# Design review: a minibinder against a Halobaculum tetratricopeptide repeat-containing protein

The starting design was a 77-residue helical minibinder that sat with its third and fourth helices against a mostly helical patch of its target, a tetratricopeptide repeat-containing protein from Halobaculum.

Target sequence: MPDDEDDATDPTGLPAPAAPDDHPADVESALTHLVKSARDAVREGRPDEAVAAVDTARTVARNKLPDGAWAERIVHGCDRVADLAADDPPVAIEYLDAMRRRLP

Starting binder: PITYEELIDASPREFREAVARAAGEDPDDVDLSDEQIFAAKVWFREAREKGWTFEELLEEEGEFMPAALQALIEALA

Backbone model:
Amino acid sequence: MPDDEDDATDPTGLPAPAAPDDHPADVESALTHLVKSARDAVREGRPDEAVAAVDTARTVARNKLPDGAWAERIVHGCDRVADLAADDPPVAIEYLDAMRRRLP
Amino acid sequence: PITYEELIDASPREFREAVARAAGEDPDDVDLSDEQIFAAKVWFREAREKGWTFEELLEEEGEFMPAALQALIEALA
Repeated sequence: MPDDEDDATDPTGLPAPAAPDDHPADVESALTHLVKSARDAVREGRPDEAVAAVDTARTVARNKLPDGAWAERIVHGCDRVADLAADDPPVAIEYLDAMRRRLP
Repeated sequence: PITYEELIDASPREFREAVARAAGEDPDDVDLSDEQIFAAKVWFREAREKGWTFEELLEEEGEFMPAALQALIEALA
């Protein structure tokens, strides 16, 4: 379809909407970044930073994902990482890697 | 029947041999790194403490395991 609508300018003077509204993709990108940050922190021996990252990811998942099994499993994974980051870093990494596989 | 204690106490080589025996496979074909074996032991200690069967462990935590470990535990269940 050609761009024959020219929605960039509106007679009311309001600007056209910005780039595509990808709120679900934005949430998934935020979760992916937080999971990667937590993974880096675990690998670098900084479990407090890993816990902070997964606590943030948990909040994002609870507030921004639709209620359902997938959101619950992400929240569970965040809780497990918080429990394991200091004492069992390799297992915390497995949880983080599993969460990444379920994110884009 | 293989137990959590046998797996937890095993060296990585012994672990591969034990799981291959239980699954009817060649130990050389067990596709688990030493790091995955050590991670598996953490899950097995938790499962033993909670009184979970292998099937229950899979239900509770399986989706977070590496695919190779998940497949292994399915064979043990």

On binder helix 3, V42 rested against target D88 and V91, W43 lay across target V91, E94 and Y95, and E46 formed a salt bridge with target R80. On helix 4, E60 and E63 engaged target R73, E61 hydrogen-bonded to target H76 and Y95, and F64 covered the surface around target G77. In the following loop, binder P66 touched target E94.

All structures and effects on binding were computed, not measured. Each trial was compared with the parent, meaning the best design up to that point, and every swap was in the binder.

## 1. E35D

With E35D in helix 3, predicted binding was much stronger. The glutamate had made no steady target contact, whereas the aspartate sat against target P90. Nearby, binder F38 gained contact with target D88 and P90, and binder A39 with target V91. Since the charge was unchanged, the shorter side chain may have let this end of the helix settle closer. This design became the parent.

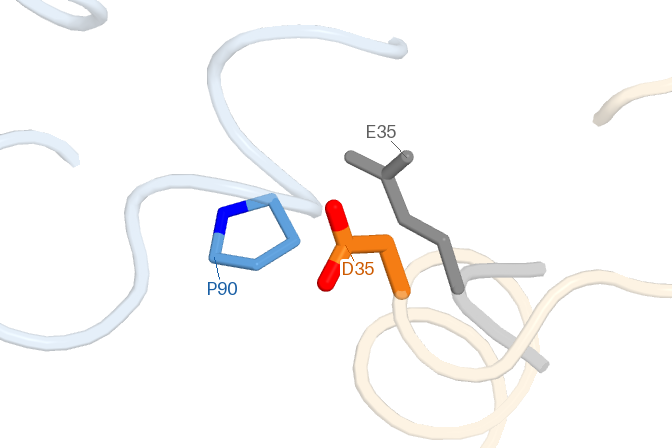
E35D beside target P90, with the old side chain in gray, the new one in orange and the target in blue. Only one of the repeated predictions is pictured each time, with dashes for its possible hydrogen bonds; the text counts only contacts that most of the models share.

## 2. W43F

The helix 3 swap W43F ranked far worse. Tryptophan had covered target V91, E94 and Y95 and hydrogen-bonded to Y95. The variant could not be placed reliably on the target. Phenylalanine is aromatic too, but it is smaller and lacks the indole NH, so lost surface, lost hydrogen bonding or both may have mattered.

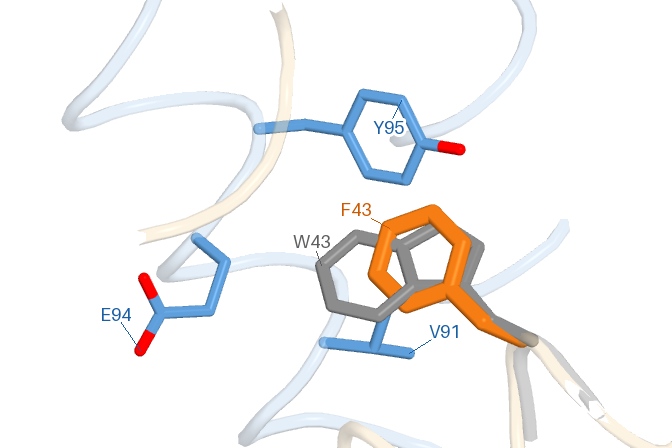
W43F overlaid on the parent's pose, with target V91, E94 and Y95.

## 3. V42L

Predicted affinity decreased sharply with V42L. In helix 3, valine had fitted against target D88 and V91, but the leucine variant had no dependable binding pose. Both residues are hydrophobic, which suggested that this spot favored valine's compact shape.

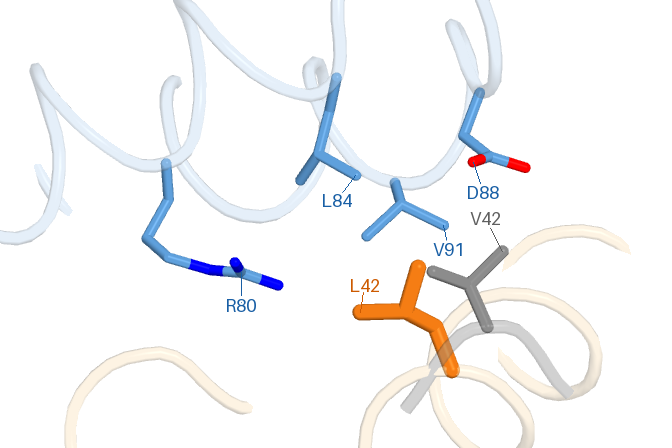
V42L with target R80, L84, D88 and V91.

## 4. E46D

E46D, also in helix 3, was expected to reduce affinity greatly. Aspartate kept the salt bridge to target R80, yet binder F38 lost its contacts with target D88 and P90. Reaching the arginine with a shorter side chain may have shifted the helix, disturbing the packing two turns away.

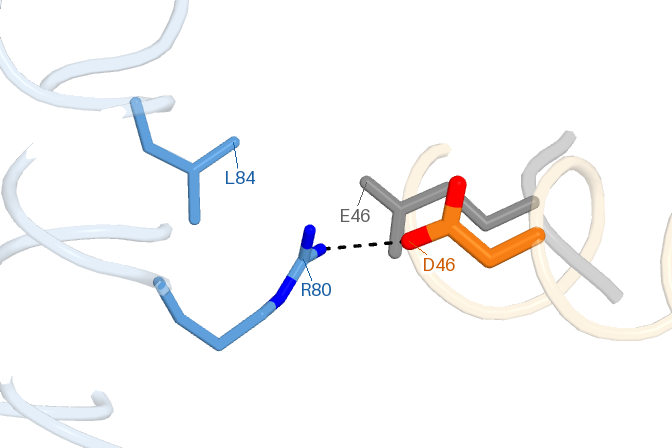
E46D with target R80 and L84.

## 5. F64L

F64L in helix 4 made predicted binding much weaker. The phenyl ring had nestled among target R73, H76, G77, Y95 and A98, and no trustworthy pose emerged with leucine. Glycine leaves a shallow hollow on a helix surface, which a flat ring probably filled better than a branched aliphatic chain.

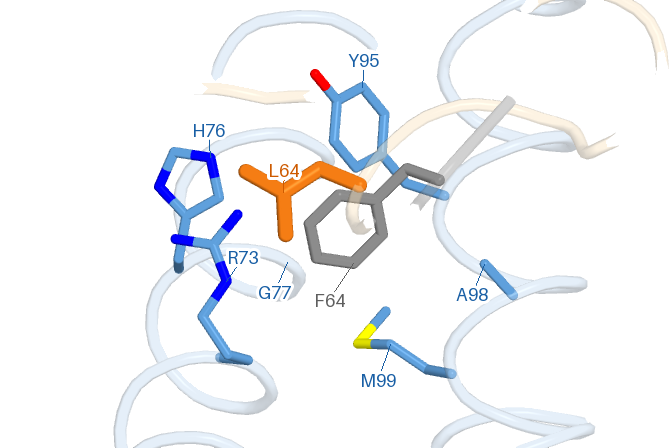
F64L overlaid on the parent's pose, with target R73, H76, G77, Y95, A98 and M99.

## 6. F38D, E61D and P66V

Together, F38D, E61D and P66V ranked far worse. In the parent, F38 had touched target D88 and P90, E61 had hydrogen-bonded to target H76 and Y95, and P66 had met target E94. The variant's placement was uncertain. A new acid near target D88 or a shorter reach from binder position 61 could have hurt, but no swap was isolated.

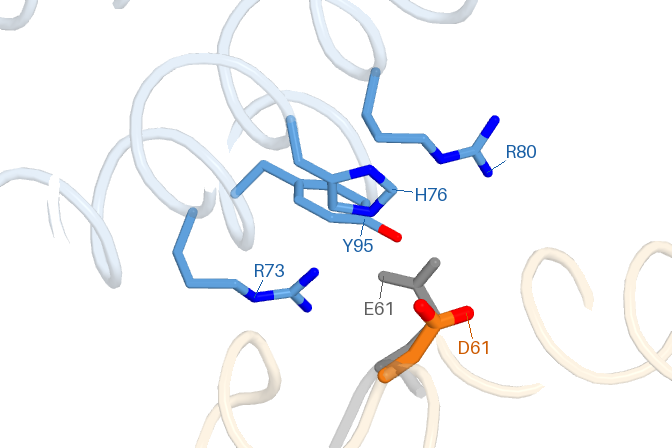
E61D overlaid on the parent's pose, with target R73, H76, R80 and Y95.

## 7. E61A

On its own, E61A caused a large decrease in predicted affinity. Alanine's methyl group could not supply the hydrogen bonds that this helix 4 glutamate had made to target H76 and Y95, and the variant lacked a convincing pose. The glutamate appeared to be a polar anchor.

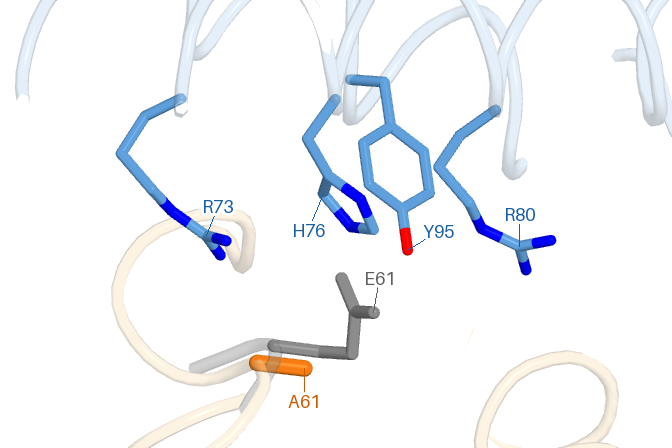
E61A overlaid on the parent's pose, with target R73, H76, R80 and Y95.

## 8. F64N

Predicted binding was far weaker after F64N. The binder adopted a different pose, in which its N64 touched target N63 and made a backbone hydrogen bond to it. A small polar amide was presumably a poor substitute for the ring between target G77, Y95 and A98, and the new contacts did not compensate.

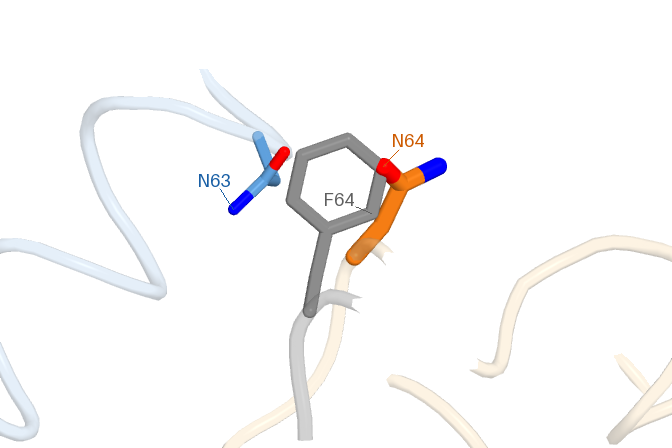
F64N near target N63, with the parent binder overlaid on the variant's pose.

## 9. D35E, Q70R and A71P

The combination of D35E, Q70R and A71P ranked worse. The restored glutamate only grazed target P90, and binder F38 came away from target D88 and P90, consistent with trial 1. Binder positions 70 and 71, in helix 5, had no stable target contact before or after. Proline can distort a helix, however, so the loss could not be assigned to D35E alone.

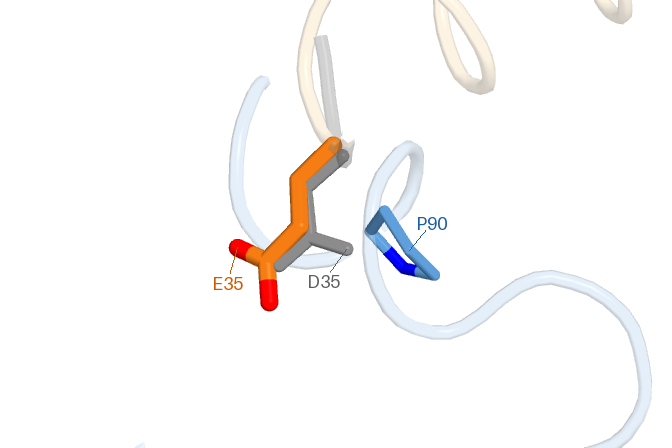
D35E beside target P90.

## 10. E61M

E61M was expected to reduce affinity substantially. Methionine is long and flexible like glutamate, but offered no carboxylate to target H76 and Y95, and the complex could not be modelled with confidence. Filling the space was apparently not enough.

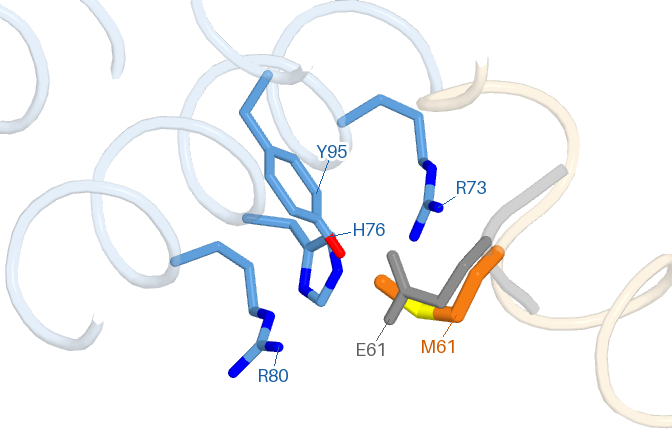
E61M overlaid on the parent's pose, with target R73, H76, R80 and Y95.

## 11. E60D, E61Q and P66R

Predicted affinity decreased steeply when E60D, E61Q and P66R were combined. Binder E60 had made a backbone hydrogen bond with target R73, E61 had engaged target H76 and Y95, and P66 had leaned on target E94. No reliable pose remained. Losing the charge at binder position 61 or the loop proline's rigidity were plausible causes, though the effects could not be separated.

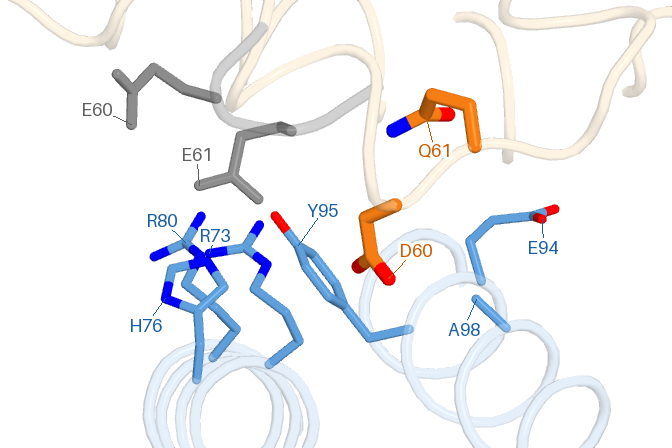
E61Q and E60D overlaid on the parent's pose, with target R73, H76, R80, E94, Y95 and A98.

## 12. W43L, E46W and E61F

A variant carrying W43L, E46W and E61F ranked far worse. The binder moved to another surface. Its L43 met target L34, its F61 met target V60 and K64, and its W46 lay against target D26, S29, A30 and H33, hydrogen-bonding to S29. The swaps had removed polar partners of target H76, R80 and Y95, which probably helped specify the original site.

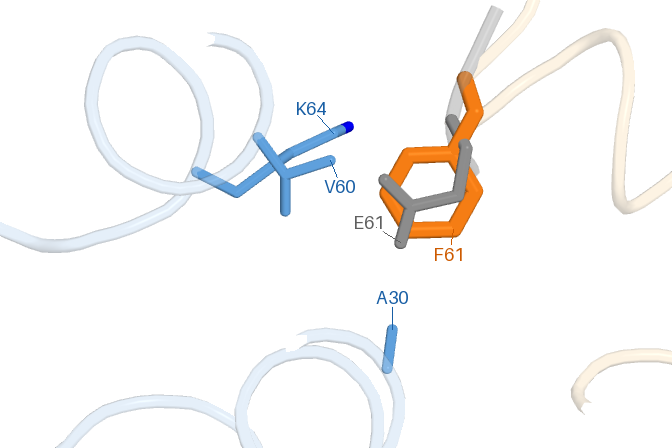
E61F with target A30, V60 and K64, and the parent binder overlaid on the variant's pose.

## 13. Q36N

Shortening a helix 3 amide through Q36N gave weaker predicted binding. Glutamine had just brushed target E94, while asparagine made no lasting target contact, and binder F38 lost touch with target D88. Reach seemed to matter even at this marginal position.

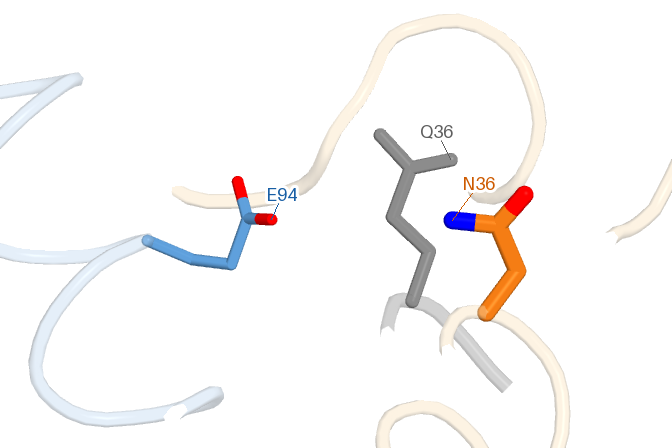
Q36N with target E94.

## 14. E61N

With E61N, predicted binding was much weaker. The variant had no well-defined placement. Asparagine can form hydrogen bonds, but it is neutral and shorter than the glutamate that had reached target H76 and Y95. Alongside the alanine and methionine results, this suggested a need for glutamate's combination of length and charge.

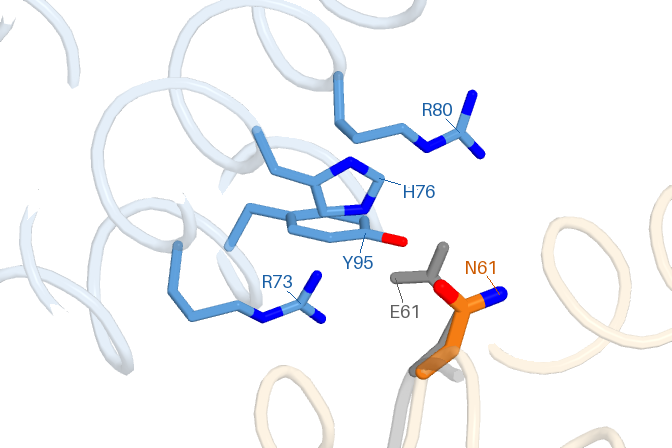
E61N overlaid on the parent's pose, with target R73, H76, R80 and Y95.

## 15. A10M

Predicted affinity increased with A10M, in a binder loop. Neither alanine nor methionine held a target contact. Elsewhere, binder Q36 now lay against target E94 and hydrogen-bonded to it, and binder E61 added packing against target Y95. The effect was presumably indirect, and the contacts did not reveal how it arose. The variant became the parent.

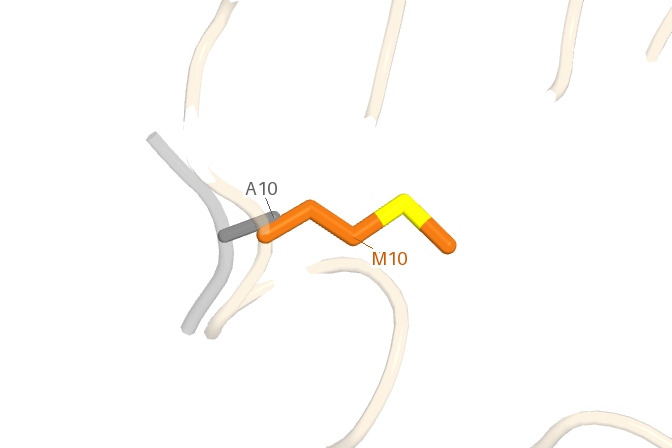
A10M, with the earlier binder overlaid on the variant's pose and no target residue near enough to draw.

## 16. F64Q

F64Q ranked far worse than the new parent. Without the ring against target R73, H76, G77, Y95 and A98, the binder's position was unresolved. Glutamine, asparagine and leucine had all fared badly here, pointing to a preference for a broad aromatic face.

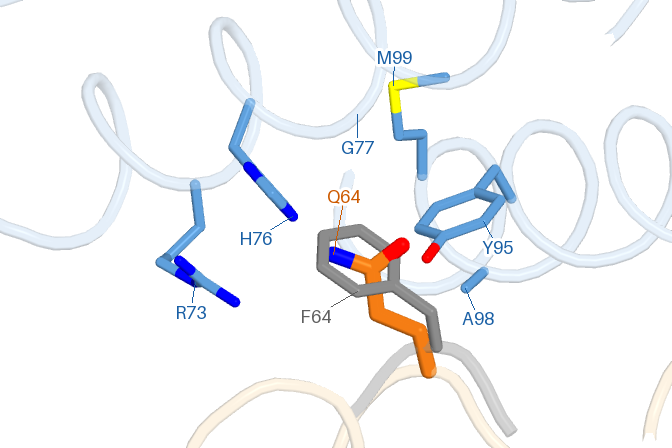
F64Q overlaid on the parent's pose, with target R73, H76, G77, Y95, A98 and M99.

## 17. F38T, E55A and E63D

F38T, E55A and E63D were jointly expected to enhance affinity. Binder D63 kept the salt bridges that the parent's E63 had made with target R73 and R102, but its packing moved from R73 to R102. Binder T38 touched target P90 as phenylalanine had, while binder A39 gained contact with that proline and D35 lost it. Position 55, in binder helix 4, had no steady target contact in either form. Smaller side chains may have fitted the interface edges better, but no single swap could be credited. All three were carried forward.

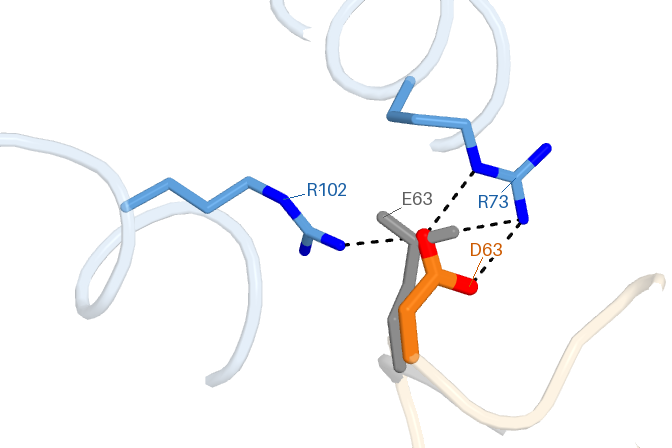
E63D with target R73 and R102.

## 18. P66E

The loop swap P66E left predicted affinity essentially unchanged. Proline had rested on target E94. Glutamate formed a salt bridge with target R101 but brought its negative charge close to E94, which also lost its hydrogen bond with binder Q36. Gain and cost may have cancelled, and the parent was retained.

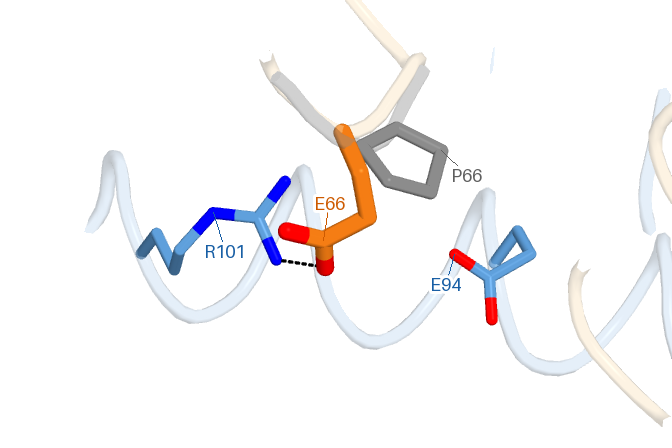
P66E with target E94 and R101.

## 19. T38E

T38E ranked about the same as the parent. Glutamate contacted target P90 just as threonine had, suggesting that this helix 3 contact depended little on the chemistry of the side chain's tip. Threonine stayed.

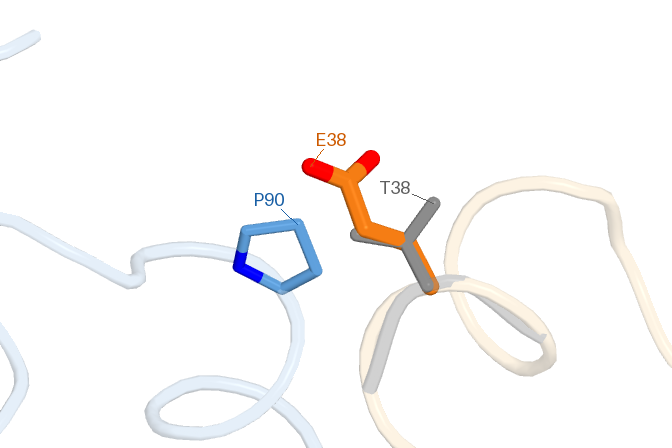
T38E beside target P90.

## The best design

The design from trial 17 was the best overall and ranked far better than the start, with a confidently predicted interface. It carried A10M, E35D, F38T, E55A and E63D.

Final binder: PITYEELIDMSPREFREAVARAAGEDPDDVDLSDDQITAAKVWFREAREKGWTFAELLEEEGDFMPAALQALIEALA

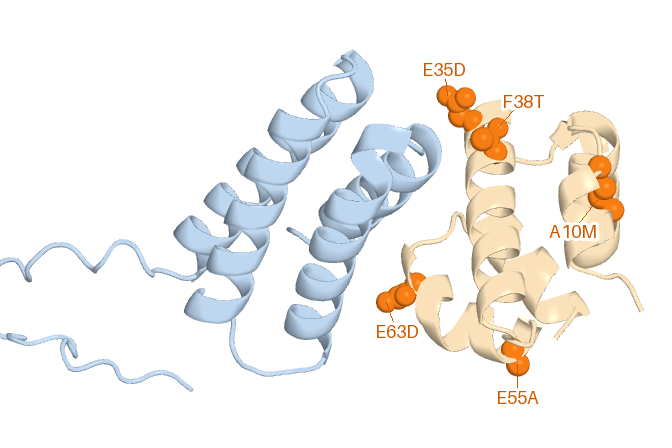
The final complex, with the target in pale blue, the binder in pale orange and side chains that differ from the start as orange spheres.

## What this target wants from a binder

The predictions favored an intact core of binder residues: tryptophan at 43 against target V91, E94 and Y95, phenylalanine at 64 over target G77, and compact valine at 42 beside target D88 and V91. They also favored long acidic side chains at binder positions 46 and 61. In the best design, both glutamates formed salt bridges with target R80, and binder E61 hydrogen-bonded to target H76 and Y95.

The predicted gains came from outside that core. In the binder, aspartate was preferred to glutamate at 35, and methionine to alanine at 10, while glutamine at 36 was worth keeping for its reach to target E94. An acid at binder position 63 paired with target R73 and R102, although aspartate was tested only alongside other swaps. Binder position 38 accepted threonine or glutamate, and 66 accepted proline or glutamate.

The predictions argued against shrinking the binder's aromatic anchors, enlarging V42, shortening E46 or Q36, and replacing E61 with a neutral residue. Even conservative swaps in the core carried large predicted costs, so side-chain length and shape deserved as much care as chemical class.